Reshaping a nanobody against a fungal PH domain-containing protein

The surface this nanobody covered in the models is a short strand, its flanking loops and an adjacent helix, mixing greasy side chains with charged ones. It belongs to a PH domain-containing protein from Aspergillaceae.

Target sequence: MLYNALIRTHHITSRKKVSALKRAADTHNCFVLLRSGGCPGIMYVESRDMNSVESWVDVVRNLRYKDFQLVSRPGAIIRDDQPGESKPDRRPQSSDIPTLPHVGLSEVESVKEFGSIMEQRGIWQWWRKGMGYLS

Starting nanobody: QVQLVESGGALVQPGGSLRLSCAASGFTVSDYDMRWYRQAPGKEREWVAGMSVIFDFISYEDSVKGRFTISRDDARNTVYLQMNSLKPEDTAVYYCNVLKDGNYWGQGTQVTVSS

Modelled complex:
């Protein structure tokens, strides 16, 4: 079972704070993607353990990013529905299970790149809801 | 010392193909997320393609999906962008990018798609 969370901030530009988040990802065995360098700042965290996601989010809180919002609270990963299904069957098949990410932190400067990664991870609808793009 | 050197940009007719290269030094390309960006005159630089190490997959901007392919050669420490079915709107300077302890960019290579 995988768990994730989504955070917005004003921006992510402090290299010192990003280094702290990278060390925290390693310490708590999290897979982290940041949208840095512009507004808004976006943070995605994922782990096999709920406590790990929560611990990483607590590190973000302590770094006091401007306009911090936990826009999707730590919880079990919510996958996209298949086209044409109103209530998809959640039983996994080996072809439906994504490759597990590596522990660590990556950064992108483009919201389009961030969204493309969320889409390829099968969490596009969850991502759009968290960011408010679904209104 | 991190350095990225792009090459392979040229003038090509619509429908043609080019392969861009990004030779990297000062780090190992397989350890970091590698990206291609492009910038047309008077436009902001835009993301084109990327390889994610953490999430172990490749992603593309919508307008290039199915036409462009990012790849790498670990033995040569080089990243490629294969560009097929080129269109005039692909005309731009193409940049290679890595984000380590900061953003690093190459000098760029000019791609011109014109009759």

All structures and outcomes here were computed, from predictions judged at the interface, and none was measured. Numbering runs sequentially along each chain, without antibody conventions. Each mutant was built on and compared with the template, the best design so far.

We begin in CDR1 with R35N. The nanobody's Arg35 made a salt bridge with target Glu113, hydrogen-bonded to the Glu107 backbone and lay against Val108. The mutant came out far behind in the prediction, with no reliable placement on the target. Short, neutral asparagine probably could not replace arginine's reach and charge.

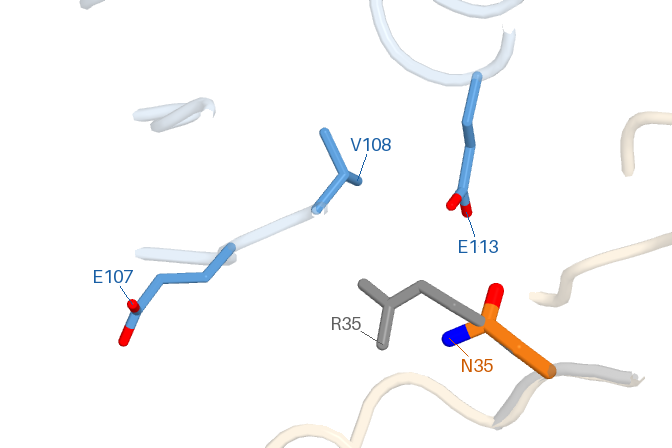
R35N laid onto the template's pose near Glu107, Val108 and Glu113, with the old side chain gray, the new one orange and target residues blue. The close-ups each come from a single predicted structure, whose polar contacts are dashed; the discussion ignores those that don't recur across predictions.

In CDR2, V53K replaced a valine that only grazed target His102. The prediction put this mutant behind. It had no convincing pose, and so slight an original contact does not explain why.

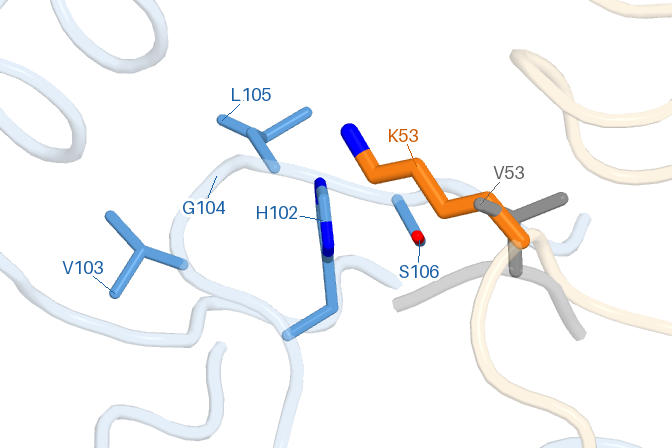
V53K beside target residues His102 through Ser106.

F55G removed a ring that nestled among target Val32, Leu33, Tyr44, Pro101, Ile117 and Arg121. This came out far behind, and the model could not dock it with confidence. Glycine presumably left that largely hydrophobic patch uncovered.

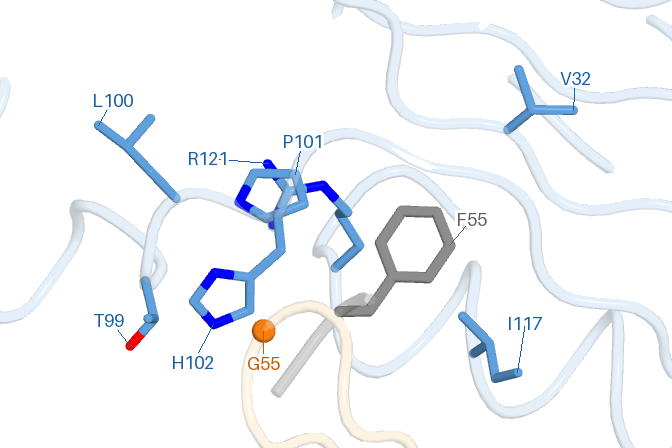
F55G laid onto the template's pose near target Val32, Pro101, Ile117 and Arg121.

Next door was I54L. The isoleucine rested on target Gly104 and Ser106 and shared a backbone hydrogen bond with His102. Leucine finished far behind in the prediction, without a dependable pose. Isoleucine branches close to the backbone and favors an extended chain, which may matter beside the target's strand.

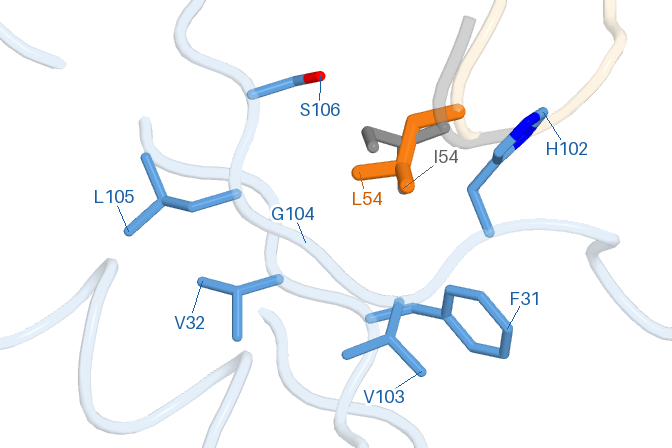
I54L with target Phe31, His102, Gly104 and Ser106.

Then S52L was paired with F55G. Ser52 had no steady partner, while Phe55 filled the target's hydrophobic patch. The pair came out ahead and became the template. Leu52 packed against target Ile117, and Gly55 just brushed Pro101 and His102. Binder Ile54 lost its backbone bond but reached Leu105, and binder Phe57 reached Phe31. Since F55G alone had fallen far behind, leucine made the difference, probably by covering the patch from another position.

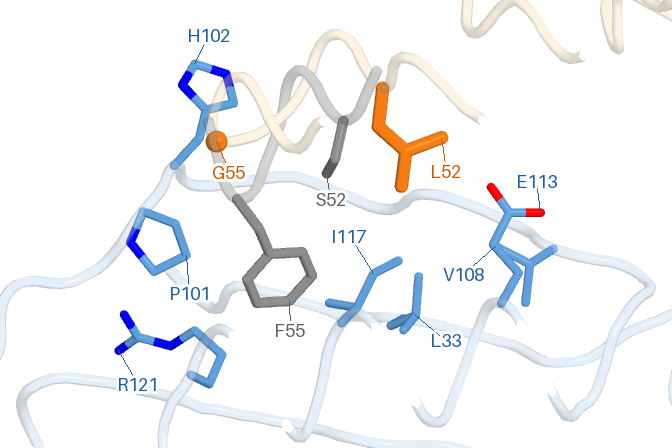
S52L and F55G near target Leu33, Pro101, His102 and Ile117.

L52P and F57S altered that leucine on target Ile117 and a ring lying against Phe31, Pro101, Ile117, Gln120 and Arg121. The prediction left this mutant far behind, with its position unresolved. Lost hydrophobic cover or a backbone constrained by proline could be responsible.

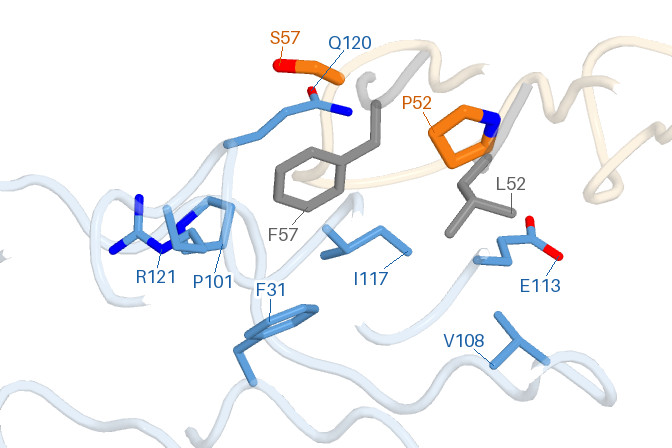
L52P and F57S laid onto the template's pose near target Phe31, Ile117, Gln120 and Arg121.

R35H, L52V and I54Y came together, changing the salt bridge to target Glu113, the contact with Ile117, and the packing on Phe31, His102, Gly104 and Leu105. They came out far behind, and no trustworthy pose emerged. Weaker charge, shorter reach and added bulk are all plausible causes.

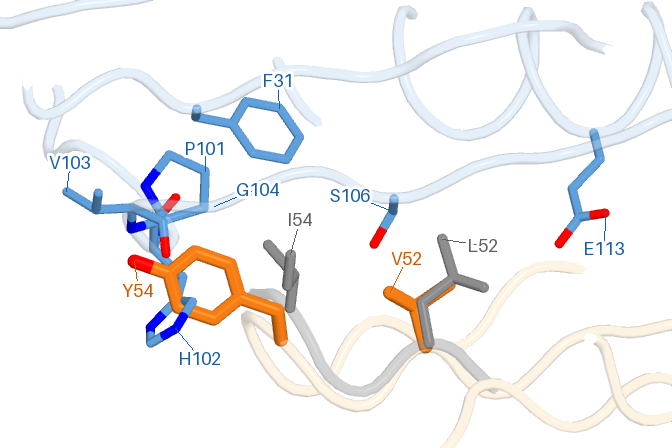
L52V and I54Y laid onto the template's pose near target Phe31, His102, Gly104 and Ser106.

Over in CDR3, N103S replaced an asparagine hydrogen-bonded to target Glu109. It came out ahead in the prediction and was carried forward. The serine held no steady contact in this model, so the contacts leave the gain unexplained.

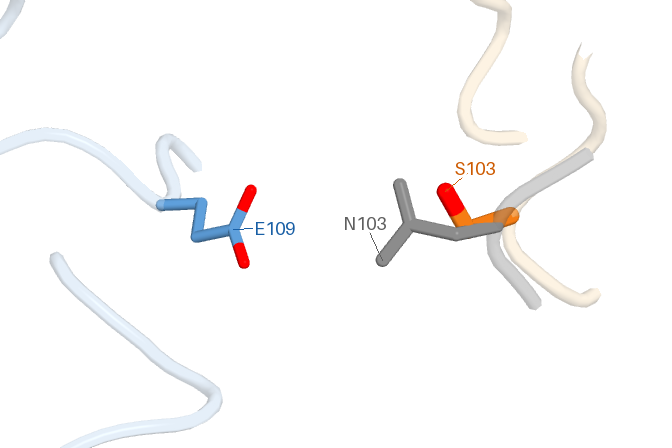
N103S beside target Glu109.

Another mutant combined G55F, I58T and S59L. Gly55 had skimmed target His102, Ile58 bonded through its backbone to Gln120, and Ser59 lightly touched the helix. The combination landed behind the template. Phe55 met target Phe31, Pro101 and Arg121, and Leu59 met Ile117, but Thr58 lost its hold. The pose shifted and binder Arg35 lost its salt bridge, which may have outweighed the added packing.

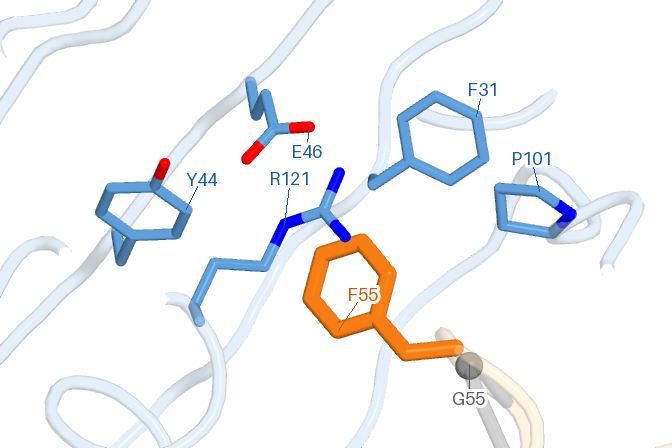
G55F near target Phe31, Tyr44, Pro101 and Arg121.

V53K returned on the current template, where Val53 had no steady target contact. This time it came out ahead and was kept. Lys53 hydrogen-bonded to the target's Leu105 backbone, despite the like charge of target Lys22 nearby. Binder Asp33 gained a bond to the Glu107 backbone, and the backbone of binder Lys100 bonded to Arg15. The intervening replacements may have positioned the loop so that lysine could fit.

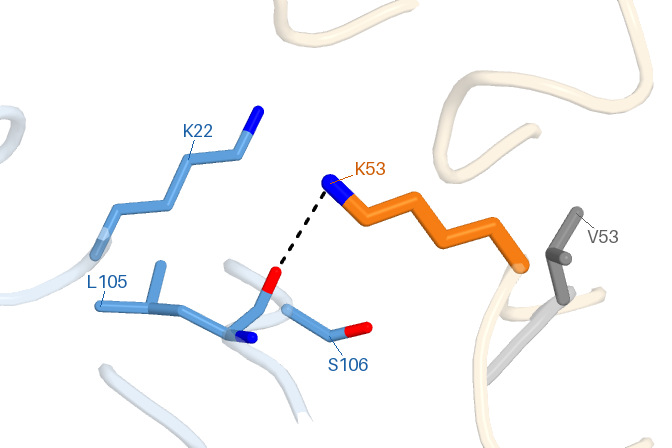
V53K with target Lys22, Leu105 and Ser106.

R35I and S103P changed the arginine that engaged target Glu107 and Glu113, and the serine, which by now hydrogen-bonded to Glu109. The prediction placed them far behind. Ile35 merely leaned on target Val108, Pro103 scarcely reached Glu109, and binder Lys53 lost its bond. Neither new side chain can donate a hydrogen bond, a likely drawback on this acidic stretch.

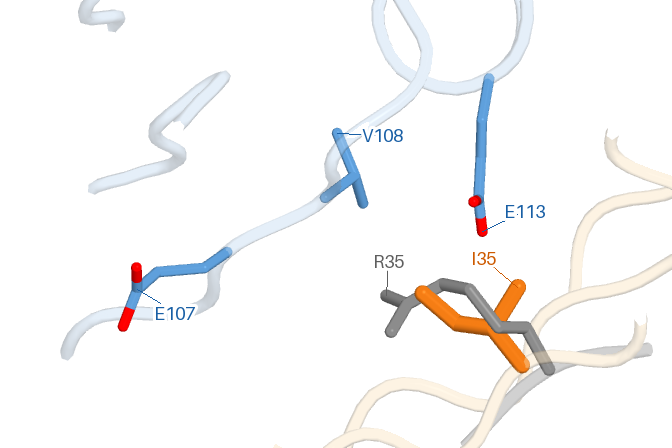
R35I with target Glu107, Val108 and Glu113.

Next came G55A, L99S and D101N. Binder Leu99 lay across target Glu107, Val108 and Glu109, while Gly55 grazed His102 and Asp101 grazed Arg15. This mutant came out far behind. Ala55 remained peripheral, Ser99 and Asn101 had no steady partners, and binder Asp33 and Lys53 lost bonds to the target's backbone. Losing leucine's packing is a plausible cause, though it was not tested alone.

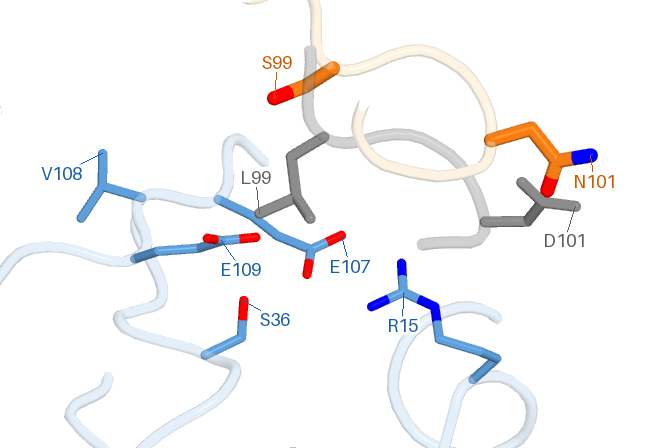
L99S and D101N near target Arg15, Glu107, Val108 and Glu109.

D56G removed an aspartate in only faint contact with target Gln120. In the prediction it fell behind. Glycine made no steady contact, and binder Lys53 lost its bond to target Leu105, perhaps because the loop had become more flexible.

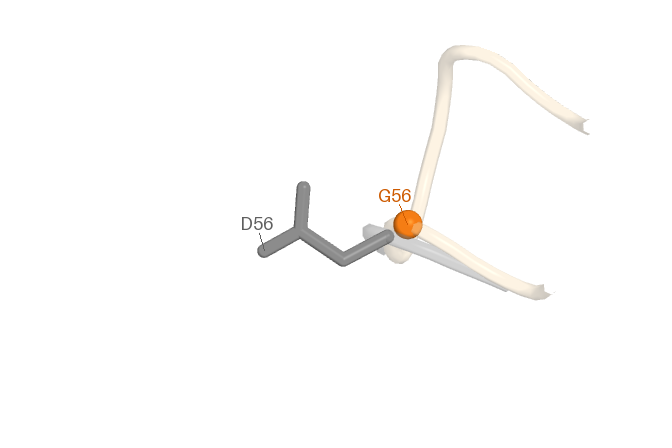
D56G, with no target residue close enough to be drawn.

S59G replaced a serine that brushed target Glu113, Ser116, Ile117 and Gln120. It came out far behind. Glycine still skimmed Ser116 and Gln120, and so small a change in contacts hardly explains the drop. It may have loosened the nanobody's own strand.

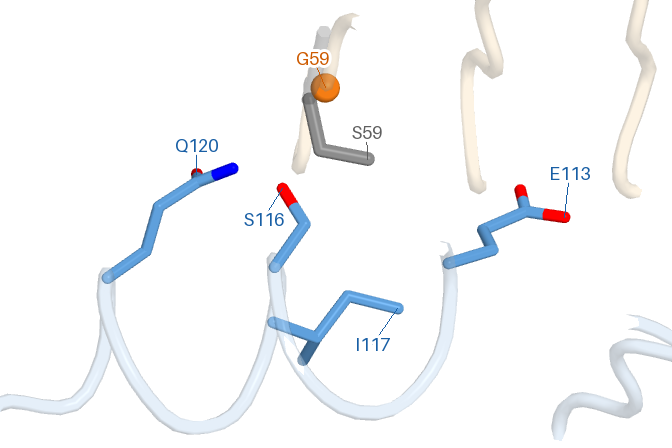
S59G with target Glu113, Ser116, Ile117 and Gln120.

M34P, I54V and I58L were made together. Met34 had no steady target contact, Ile54 packed on Phe31, His102, Gly104 and Leu105, and Ile58's backbone bonded to Gln120. The prediction put this mutant ahead, making it the template. Pro34 stayed out of contact and Leu58 preserved the bond. Val54 kept the packing and added a hydrogen bond from its backbone to target Ser106, while binder Leu52 reached Leu33. Valine keeps isoleucine's branching with less bulk, which may suit the strand, but no single replacement can take the credit.

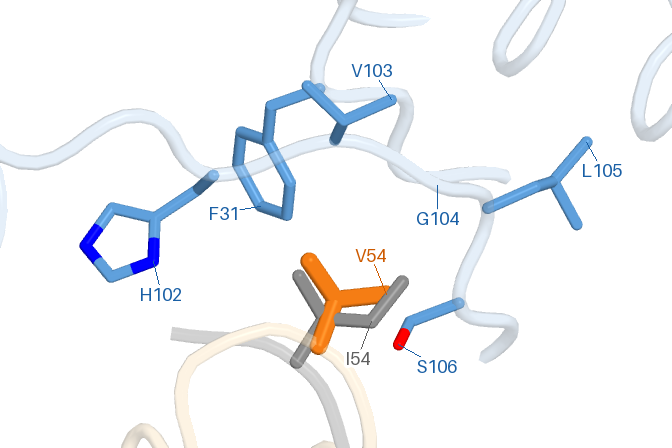
I54V with target Phe31, His102, Gly104, Leu105 and Ser106.

That was the best design overall. Carrying M34P, S52L, V53K, I54V, F55G, I58L and N103S, it came out far ahead of the start, with a confidently predicted interface.

Final nanobody: QVQLVESGGALVQPGGSLRLSCAASGFTVSDYDPRWYRQAPGKEREWVAGMLKVGDFLSYEDSVKGRFTISRDDARNTVYLQMNSLKPEDTAVYYCNVLKDGSYWGQGTQVTVSS

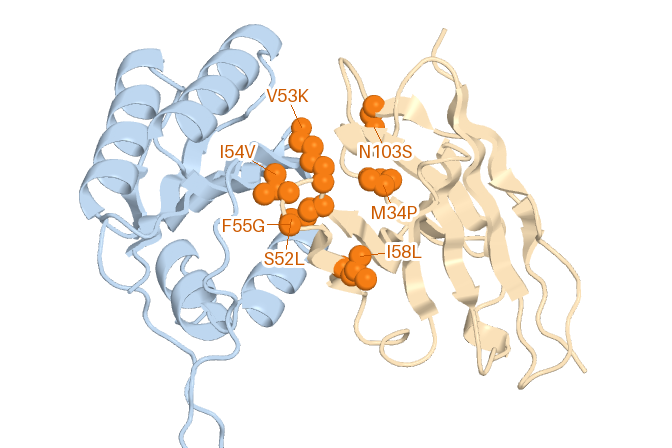
The final complex, with the target pale blue, the binder pale orange and the changed side chains as orange spheres.

So what does this target want? On its acidic side, the predictions favor a long positive side chain at binder position 35 facing Glu113, with binder Asp33 bonding to the strand, Trp47 against the helix and Leu99 over Glu107 and Glu109. The target's patch around Phe31, Leu33 and Ile117 seems to need hydrophobic cover, best supplied here by binder Leu52 and Phe57, with glycine at 55. Along the strand, the predictions favor compact, branched valine at binder position 54, and lysine at 53 only in the remodelled setting. Small, polar serines suited positions 59 and 103.

The predictions argue against giving up the binder's Arg35, putting leucine at 54, introducing glycine at 56 or 59, or removing Phe55 without another hydrophobic side chain to take over its work.